Q: The target is the SpaS (surface presentation of antigens) domain protein from Enterobacteriaceae: MHIEILSEQTKSDIRNSKLVVMNPTHIAIGIYFNPEIAPAPFISLIETNQCALAVRKYANEVGIPTVRDVKLARKLYKTHTKYSFVDFEHLDEVLRLIVWLEQVENTH

The starting nanobody, numbered sequentially along the chain, is: EVQLVESGGGLVQAGGSLRLSCAASGSIVSENTVGWYRQAPGKQRVVVASINSDGFIVYSNSVKGRFTISRDNAKNTVYLQMNSLKPEDTAVYYCWLLGPGFRGYWGQGTQVTVSS

This is the structural model for those sequences.
Amino acid sequence: MHIEILSEQTKSDIRNSKLVVMNPTHIAIGIYFNPEIAPAPFISLIETNQCALAVRKYANEVGIPTVRDVKLARKLYKTHTKYSFVDFEHLDEVLRLIVWLEQVENTH
Amino acid sequence: EVQLVESGGGLVQAGGSLRLSCAASGSIVSENTVGWYRQAPGKQRVVVASINSDGFIVYSNSVKGRFTISRDNAKNTVYLQMNSLKPEDTAVYYCWLLGPGFRGYWGQGTQVTVSS
């Protein structure tokens, strides 16, 4: 059970995430978005390799959406650290993903 | 209890400078993500600048190169140096801190008005 390699802090960060952007076997980027608390999307976690796979598994178990977007995951990994706002260059792309996710969830 | 107190706002002519200060208590600035957002009349709040515990800094594109965020850990204070001010920078500026568990705190804001 690979989830046990995740710290309790990482599990908490996953549960607080709006979604997790995946490069499936290599990168997991958590996105926190709550406009009442913070005025922009925020990086809640960055994990790689075995930890990224564990993030995907745990996110699925606790009902946090995972989205496969290899290019976005790589861009965010290269340009951000954990617990930072999404910068201006990537903000529109991340916001469009969040809006898309909310529309899909509202139709089901 | 986390408290954030902003100061340094005011009226300034275009091209001028202001330095905003945010004194924090009840939380440690260097251990959290802190920064500034602003809200102009009739507009949504937008991030201006932030700095996280690793020292990673984010600026909005509209202020990049003109504004500088910094912190003084000994004083537990965050600063925003605003240079080359434009009328478009007119807004209420809020200091902001994101604490453990994604708990957000912000002050009452300080008005910045830039006249042409």

A: All structures and binding effects here are model predictions, not experimental findings.

Q: Do F56L and F102L together disrupt the binder's association with the target?

A: Yes, predicted association is severely disrupted. In the starting design, our first template, Phe56 in CDR2 rests against the target's Thr79, His80 and Ser84. Phe102 in CDR3 nestles among the target's Asp13, Asn16, Tyr32, Phe42 and Ser44. With leucine at both positions, no reliable binding arrangement emerges. Leucine is hydrophobic but lacks a broad, flat ring, which may matter at either site. Neither change is kept.

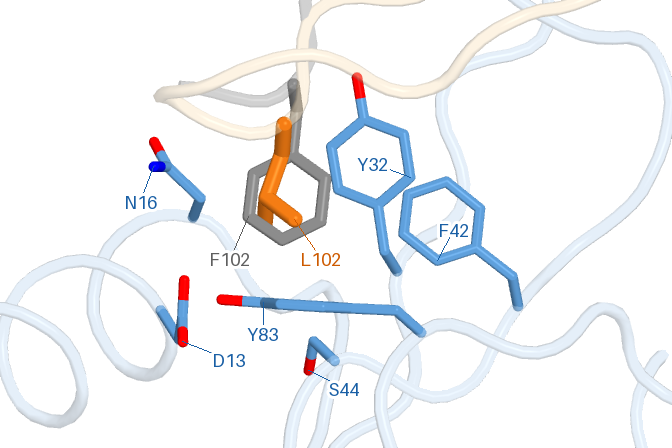
F102L beside the target's Asp13, Asn16, Tyr32 and Phe42, with the old side chain gray, the new one orange and target residues blue. The close-ups each come from a single predicted structure, whose polar contacts are dashed; the text follows the consensus of the predictions, so the two can differ.

Q: Does the G104R mutant outperform the template at binding?

A: No, it is predicted to underperform badly. Gly104 in CDR3 only grazes the target's Ile37, whereas arginine lies against it, so the contacts alone don't explain the loss. A long, charged side chain may be a poor neighbour for isoleucine, or may disturb the binder's loop.

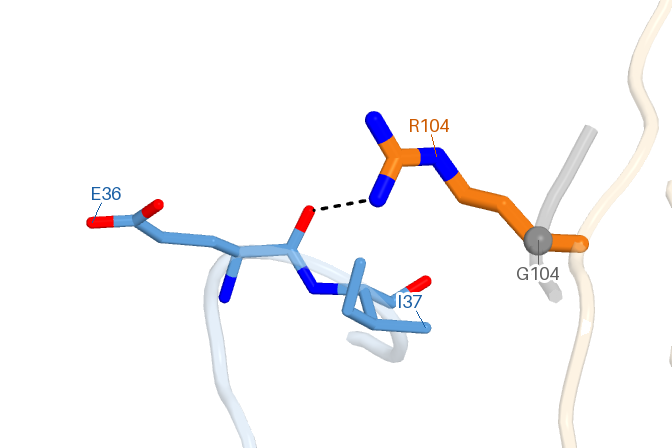
G104R with the target's Glu36 and Ile37.

Q: Could you help me understand how T33S with F102I affects recognition of the target?

A: Predicted recognition suffers greatly. Thr33 in CDR1 touches the target's Phe42 and hydrogen-bonds to the backbone of its Tyr83. Serine keeps the hydroxyl but loses a methyl group, while isoleucine replaces the ring at binder position 102 with a branched chain. The mutant has no dependable placement on the target, and either change could be responsible.

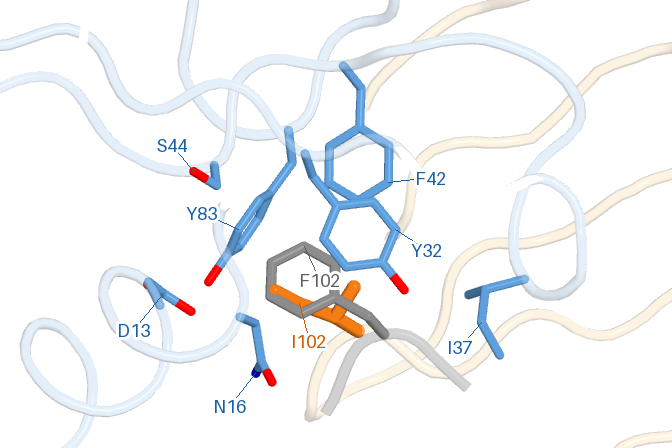
F102I among the target's Asp13, Asn16, Tyr32, Phe42 and Ser44.

Q: Good or bad for binding: T33N alone?

A: Very bad, according to the prediction, which yields no trustworthy complex. Asparagine can form hydrogen bonds, but its amide reaches farther than threonine's hydroxyl and is less suited to lying against an aromatic ring. It probably cannot satisfy the target's Tyr83 backbone and Phe42 together.

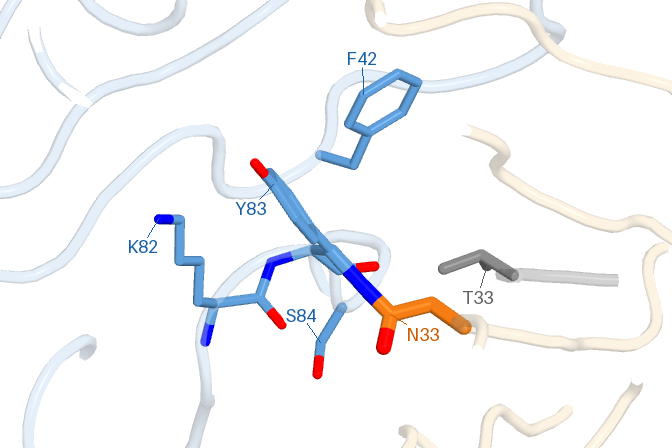
T33N near the target's Phe42, Lys82, Tyr83 and Ser84.

Q: Do S50L and V58A disrupt association?

A: Yes, the pair is predicted to disrupt it severely. Both lie in CDR2, where Ser50 meets the target's Phe85 and Val58 meets its Asp87. The mutant cannot be positioned with confidence. Leucine might crowd a space that suits serine, or alanine might leave a gap where valine sat, and the two effects can't be separated here.

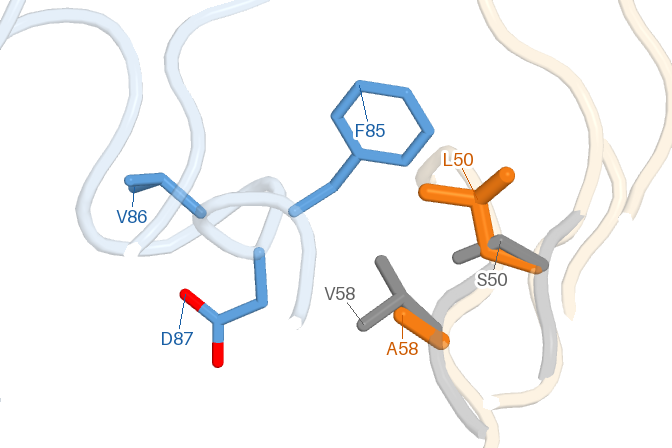
S50L and V58A laid onto the earlier design's pose, beside the target's Phe85, Val86 and Asp87.

Q: Does the F102K mutant outperform the template?

A: No, its predicted binding is far poorer, with no convincing fit to the target. This time the binder's Phe102 is the only residue changed. Lysine might seem a partner for the target's Asp13, but the site also includes the rings of Tyr32 and Phe42. A slender, charged chain presumably cannot replace the surface that phenylalanine offers them.

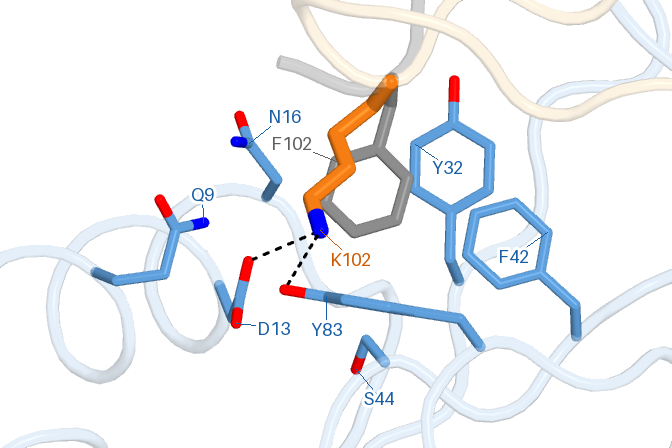
F102K surrounded by the target's Asp13, Asn16, Tyr32, Phe42 and Ser44.

Q: What do S53R and G104A do to recognition?

A: Recognition is predicted to improve, and this mutant becomes the template. Ser53 in CDR2 has no lasting contact with the target, while arginine reaches the target's Tyr83, whose ring is a good surface for a long side chain with a flat tip. Ala104 in CDR3 brushes the target's Ile37 much as glycine does, though it may stiffen the loop. The new contact is a plausible source of the gain, but neither change can take the credit alone.

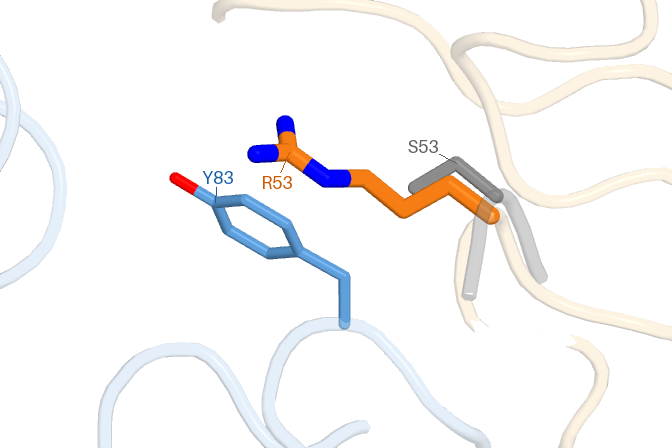
S53R with the target's Tyr83.

Q: Good or bad for binding: Y59W?

A: Neither, as modelled. Tyr59 in CDR2 only skims the target's Phe88, and tryptophan does the same. The larger ring seems to find nothing more to engage, so the template keeps tyrosine.

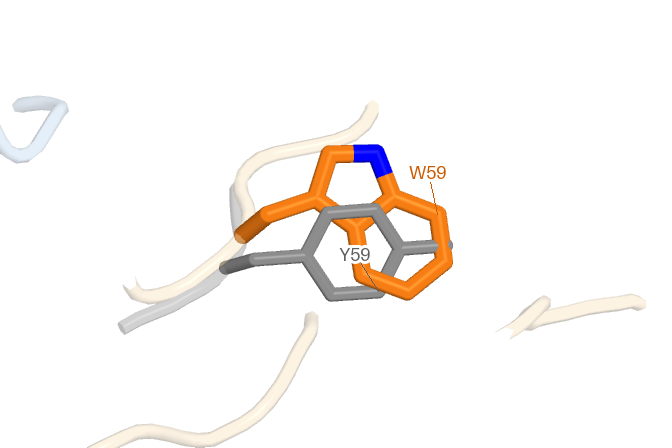
Y59W, with no target residue close enough to be drawn.

Q: Does T33M disrupt association?

A: Yes, predicted association is weakened. Methionine keeps the contact with the target's Phe42 and also lies against its Tyr83, Ser84 and Phe85, while the binder's Phe102 picks up Tyr83. However, threonine's hydrogen bond to the Tyr83 backbone is gone. The extra contact apparently fails to make up for a well-placed hydroxyl, so Thr33 stays.

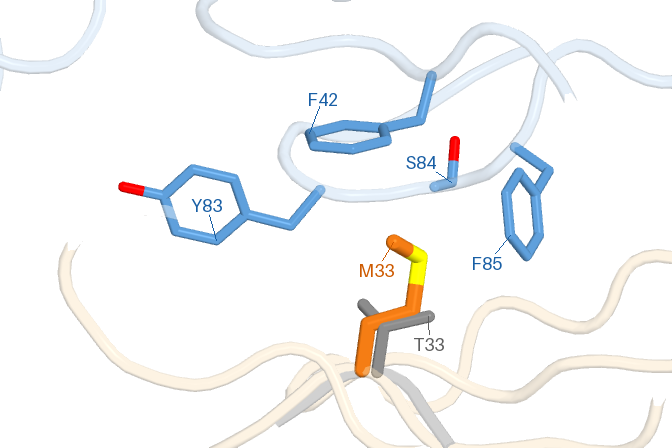
T33M against the target's Phe42, Tyr83, Ser84 and Phe85.

Q: Does the mutant with L98D and F102Y outperform the template?

A: No, it is predicted to fall far short, and no reliable complex forms in the model. Leu98 in CDR3 normally lies against the target's Phe42, so aspartate would put a negative charge beside a nonpolar ring. Tyrosine keeps the ring at binder position 102 but adds a hydroxyl that may not fit. Whether tyrosine alone would be tolerated remains open.

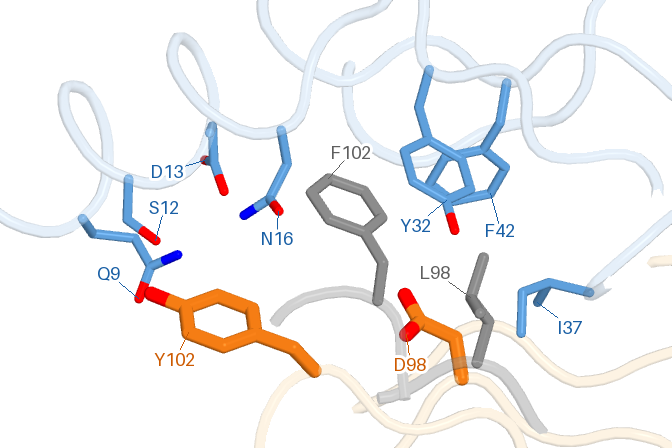
F102Y and L98D laid onto the earlier design's pose, near the target's Asp13, Asn16, Tyr32, Ile37 and Phe42.

Q: How does T33Y affect recognition?

A: Recognition suffers heavily in the prediction, and the binder's placement becomes uncertain. Tyrosine has a hydroxyl, but at the far end of a bulky ring, where it is unlikely to reproduce threonine's bond to the target's Tyr83 backbone. Together with the asparagine and methionine results, this suggests that the site needs threonine's short reach as well as its chemistry.

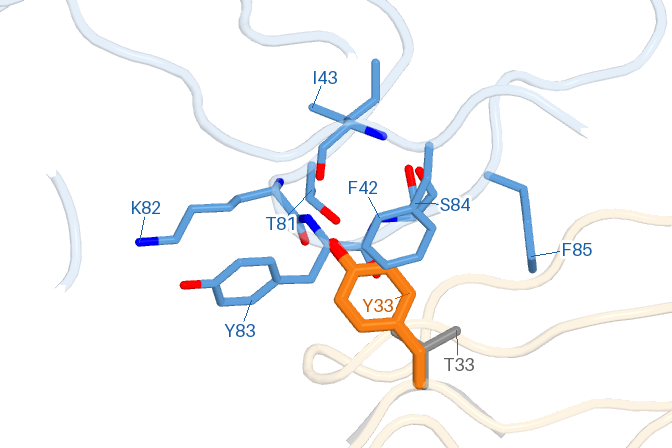
T33Y laid onto the earlier design's pose, with the target's Phe42, Lys82, Tyr83, Ser84 and Phe85.

Q: Good or bad for binding: L98M?

A: Good, by the prediction, and it joins S53R and G104A in the template. Leucine at this CDR3 position contacts the target's Phe42, while methionine keeps that contact and extends to the target's Tyr32. The binder's Phe102 also gains contact with the target's Tyr83. A flexible, unbranched, sulfur-containing chain often settles well against aromatic rings, which likely explains the better fit.

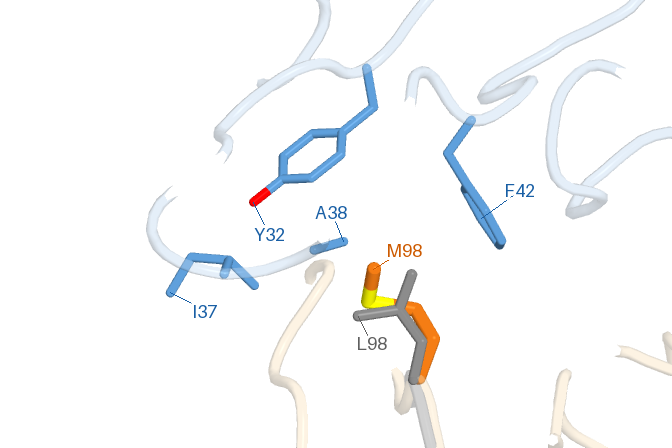
L98M beside the target's Tyr32, Ile37, Ala38 and Phe42.

Q: Does F56Y disrupt association?

A: No, predicted association is essentially unaffected. Tyrosine keeps phenylalanine's contacts with the target's Thr79, His80 and Ser84, and adds a hydrogen bond to the Thr79 backbone. That bond may simply replace one with water and bring little net gain. The template retains Phe56.

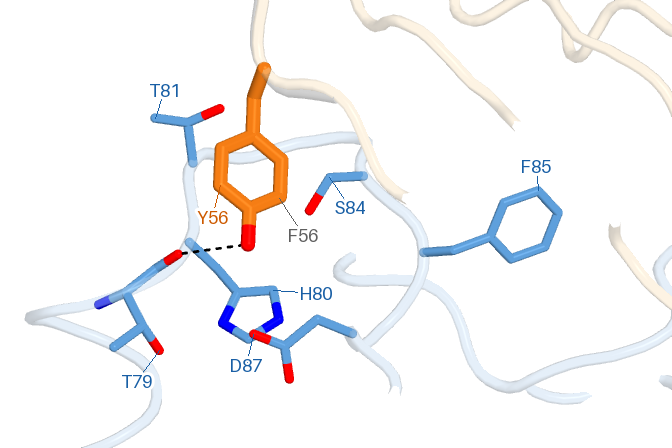
F56Y next to the target's Thr79, His80 and Ser84.

Q: Does the mutant with G55D and G99R outperform the template?

A: No, they are expected to perform alike. Neither position 55 in CDR2 nor position 99 in CDR3 has a persistent target contact before or after, so the new charges seem to find no partners. The binder's Met98 gains contact with the target's Ile37 while its Phe102 loses the target's Tyr83, with no clear net effect. Both glycines stay.

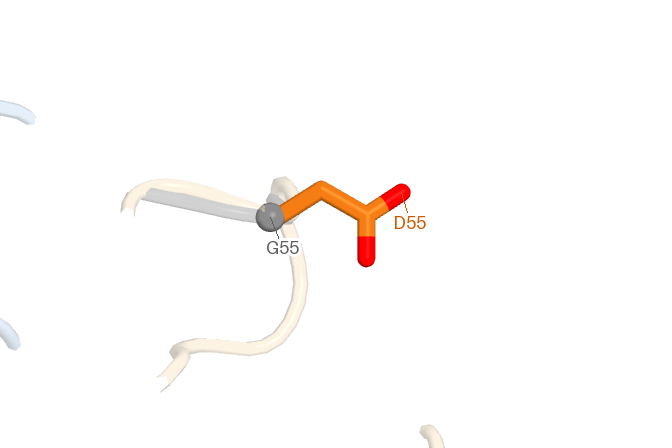
G55D, with no target residue near enough to be shown.

Q: Could you explain the effect of R53H on recognition?

A: Predicted recognition looks essentially the same. The binder's Arg53 lies against the target's Tyr83 but also close to its Lys82, another positive charge. Histidine keeps the tyrosine contact without that pairing of like charges. Contact with the ring may therefore matter more here than charge does. The template keeps arginine.

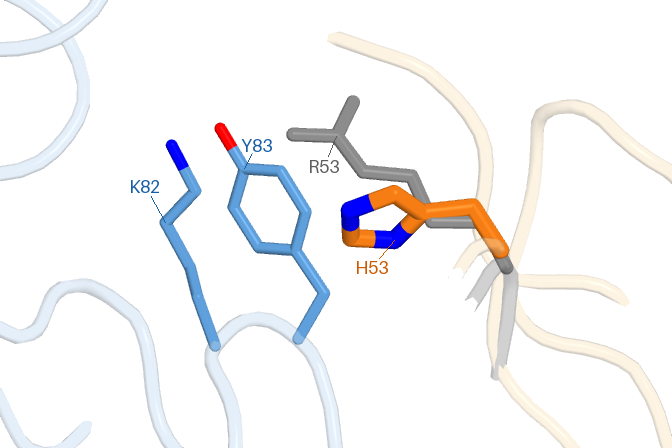
R53H with the target's Lys82 and Tyr83.

Q: Good or bad for binding: S50W?

A: Very bad, as computed. Tryptophan keeps serine's contact with the target's Phe85 and reaches its Pro39, and the binder's Thr33 also comes to touch Phe85. But the binder's Val47 loses Phe85, its Arg45 loses a hydrogen bond to the target's Pro35 backbone, and its Asn52 loses one to the target's Thr81. The bulky ring seems to wedge the surfaces out of alignment, consistent with the poor result of the mutant containing S50L. Ser50 stays.

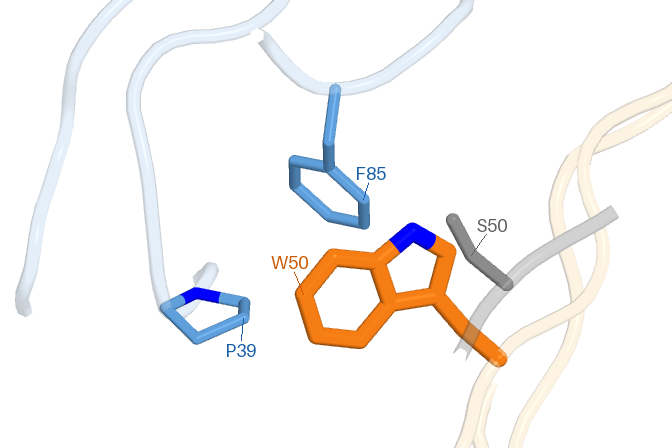
S50W beside the target's Pro39 and Phe85.

Q: Which design is best overall?

A: The template carrying S53R, L98M and G104A. It is predicted to bind far better than the starting design, and its interface is modelled with confidence. Its sequence is: EVQLVESGGGLVQAGGSLRLSCAASGSIVSENTVGWYRQAPGKQRVVVASINRDGFIVYSNSVKGRFTISRDNAKNTVYLQMNSLKPEDTAVYYCWLMGPGFRAYWGQGTQVTVSS

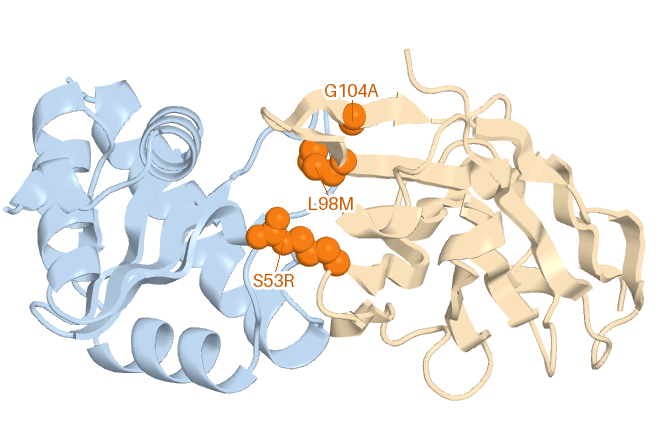
The whole final complex, with the target pale blue, the binder pale orange and the side chains that differ from the start as orange spheres.

Q: What does this target want from a binder?

A: The predictions favor nonpolar side chains against the target's Tyr32 and Phe42, supplied by the binder's Phe102 and Met98. They also favor small residues where space appears tight: Thr33, with its hydrogen bond to the target's Tyr83 backbone, and Ser50 against the target's Phe85.

Elsewhere in CDR2, either phenylalanine or tyrosine at position 56 suits the target's Thr79, His80 and Ser84, and either arginine or histidine at 53 suits its Tyr83. In the final model, the binder's Asn52 and Asp54 hydrogen-bond to the target's Thr81, and Ala104 rests on the target's Ile37. The binder's Tyr37 and Val47 meet the target's Pro39, its Val58 and Trp96 meet Phe85, and its Arg45 bonds to the Pro35 backbone, though most of these supporting positions go untested.

The predictions argue against enlarging binder positions 33 and 50, giving up the ring at 102, or placing arginine at 104. They favor additional contact where it leaves the existing hydrogen bonds and close fit intact.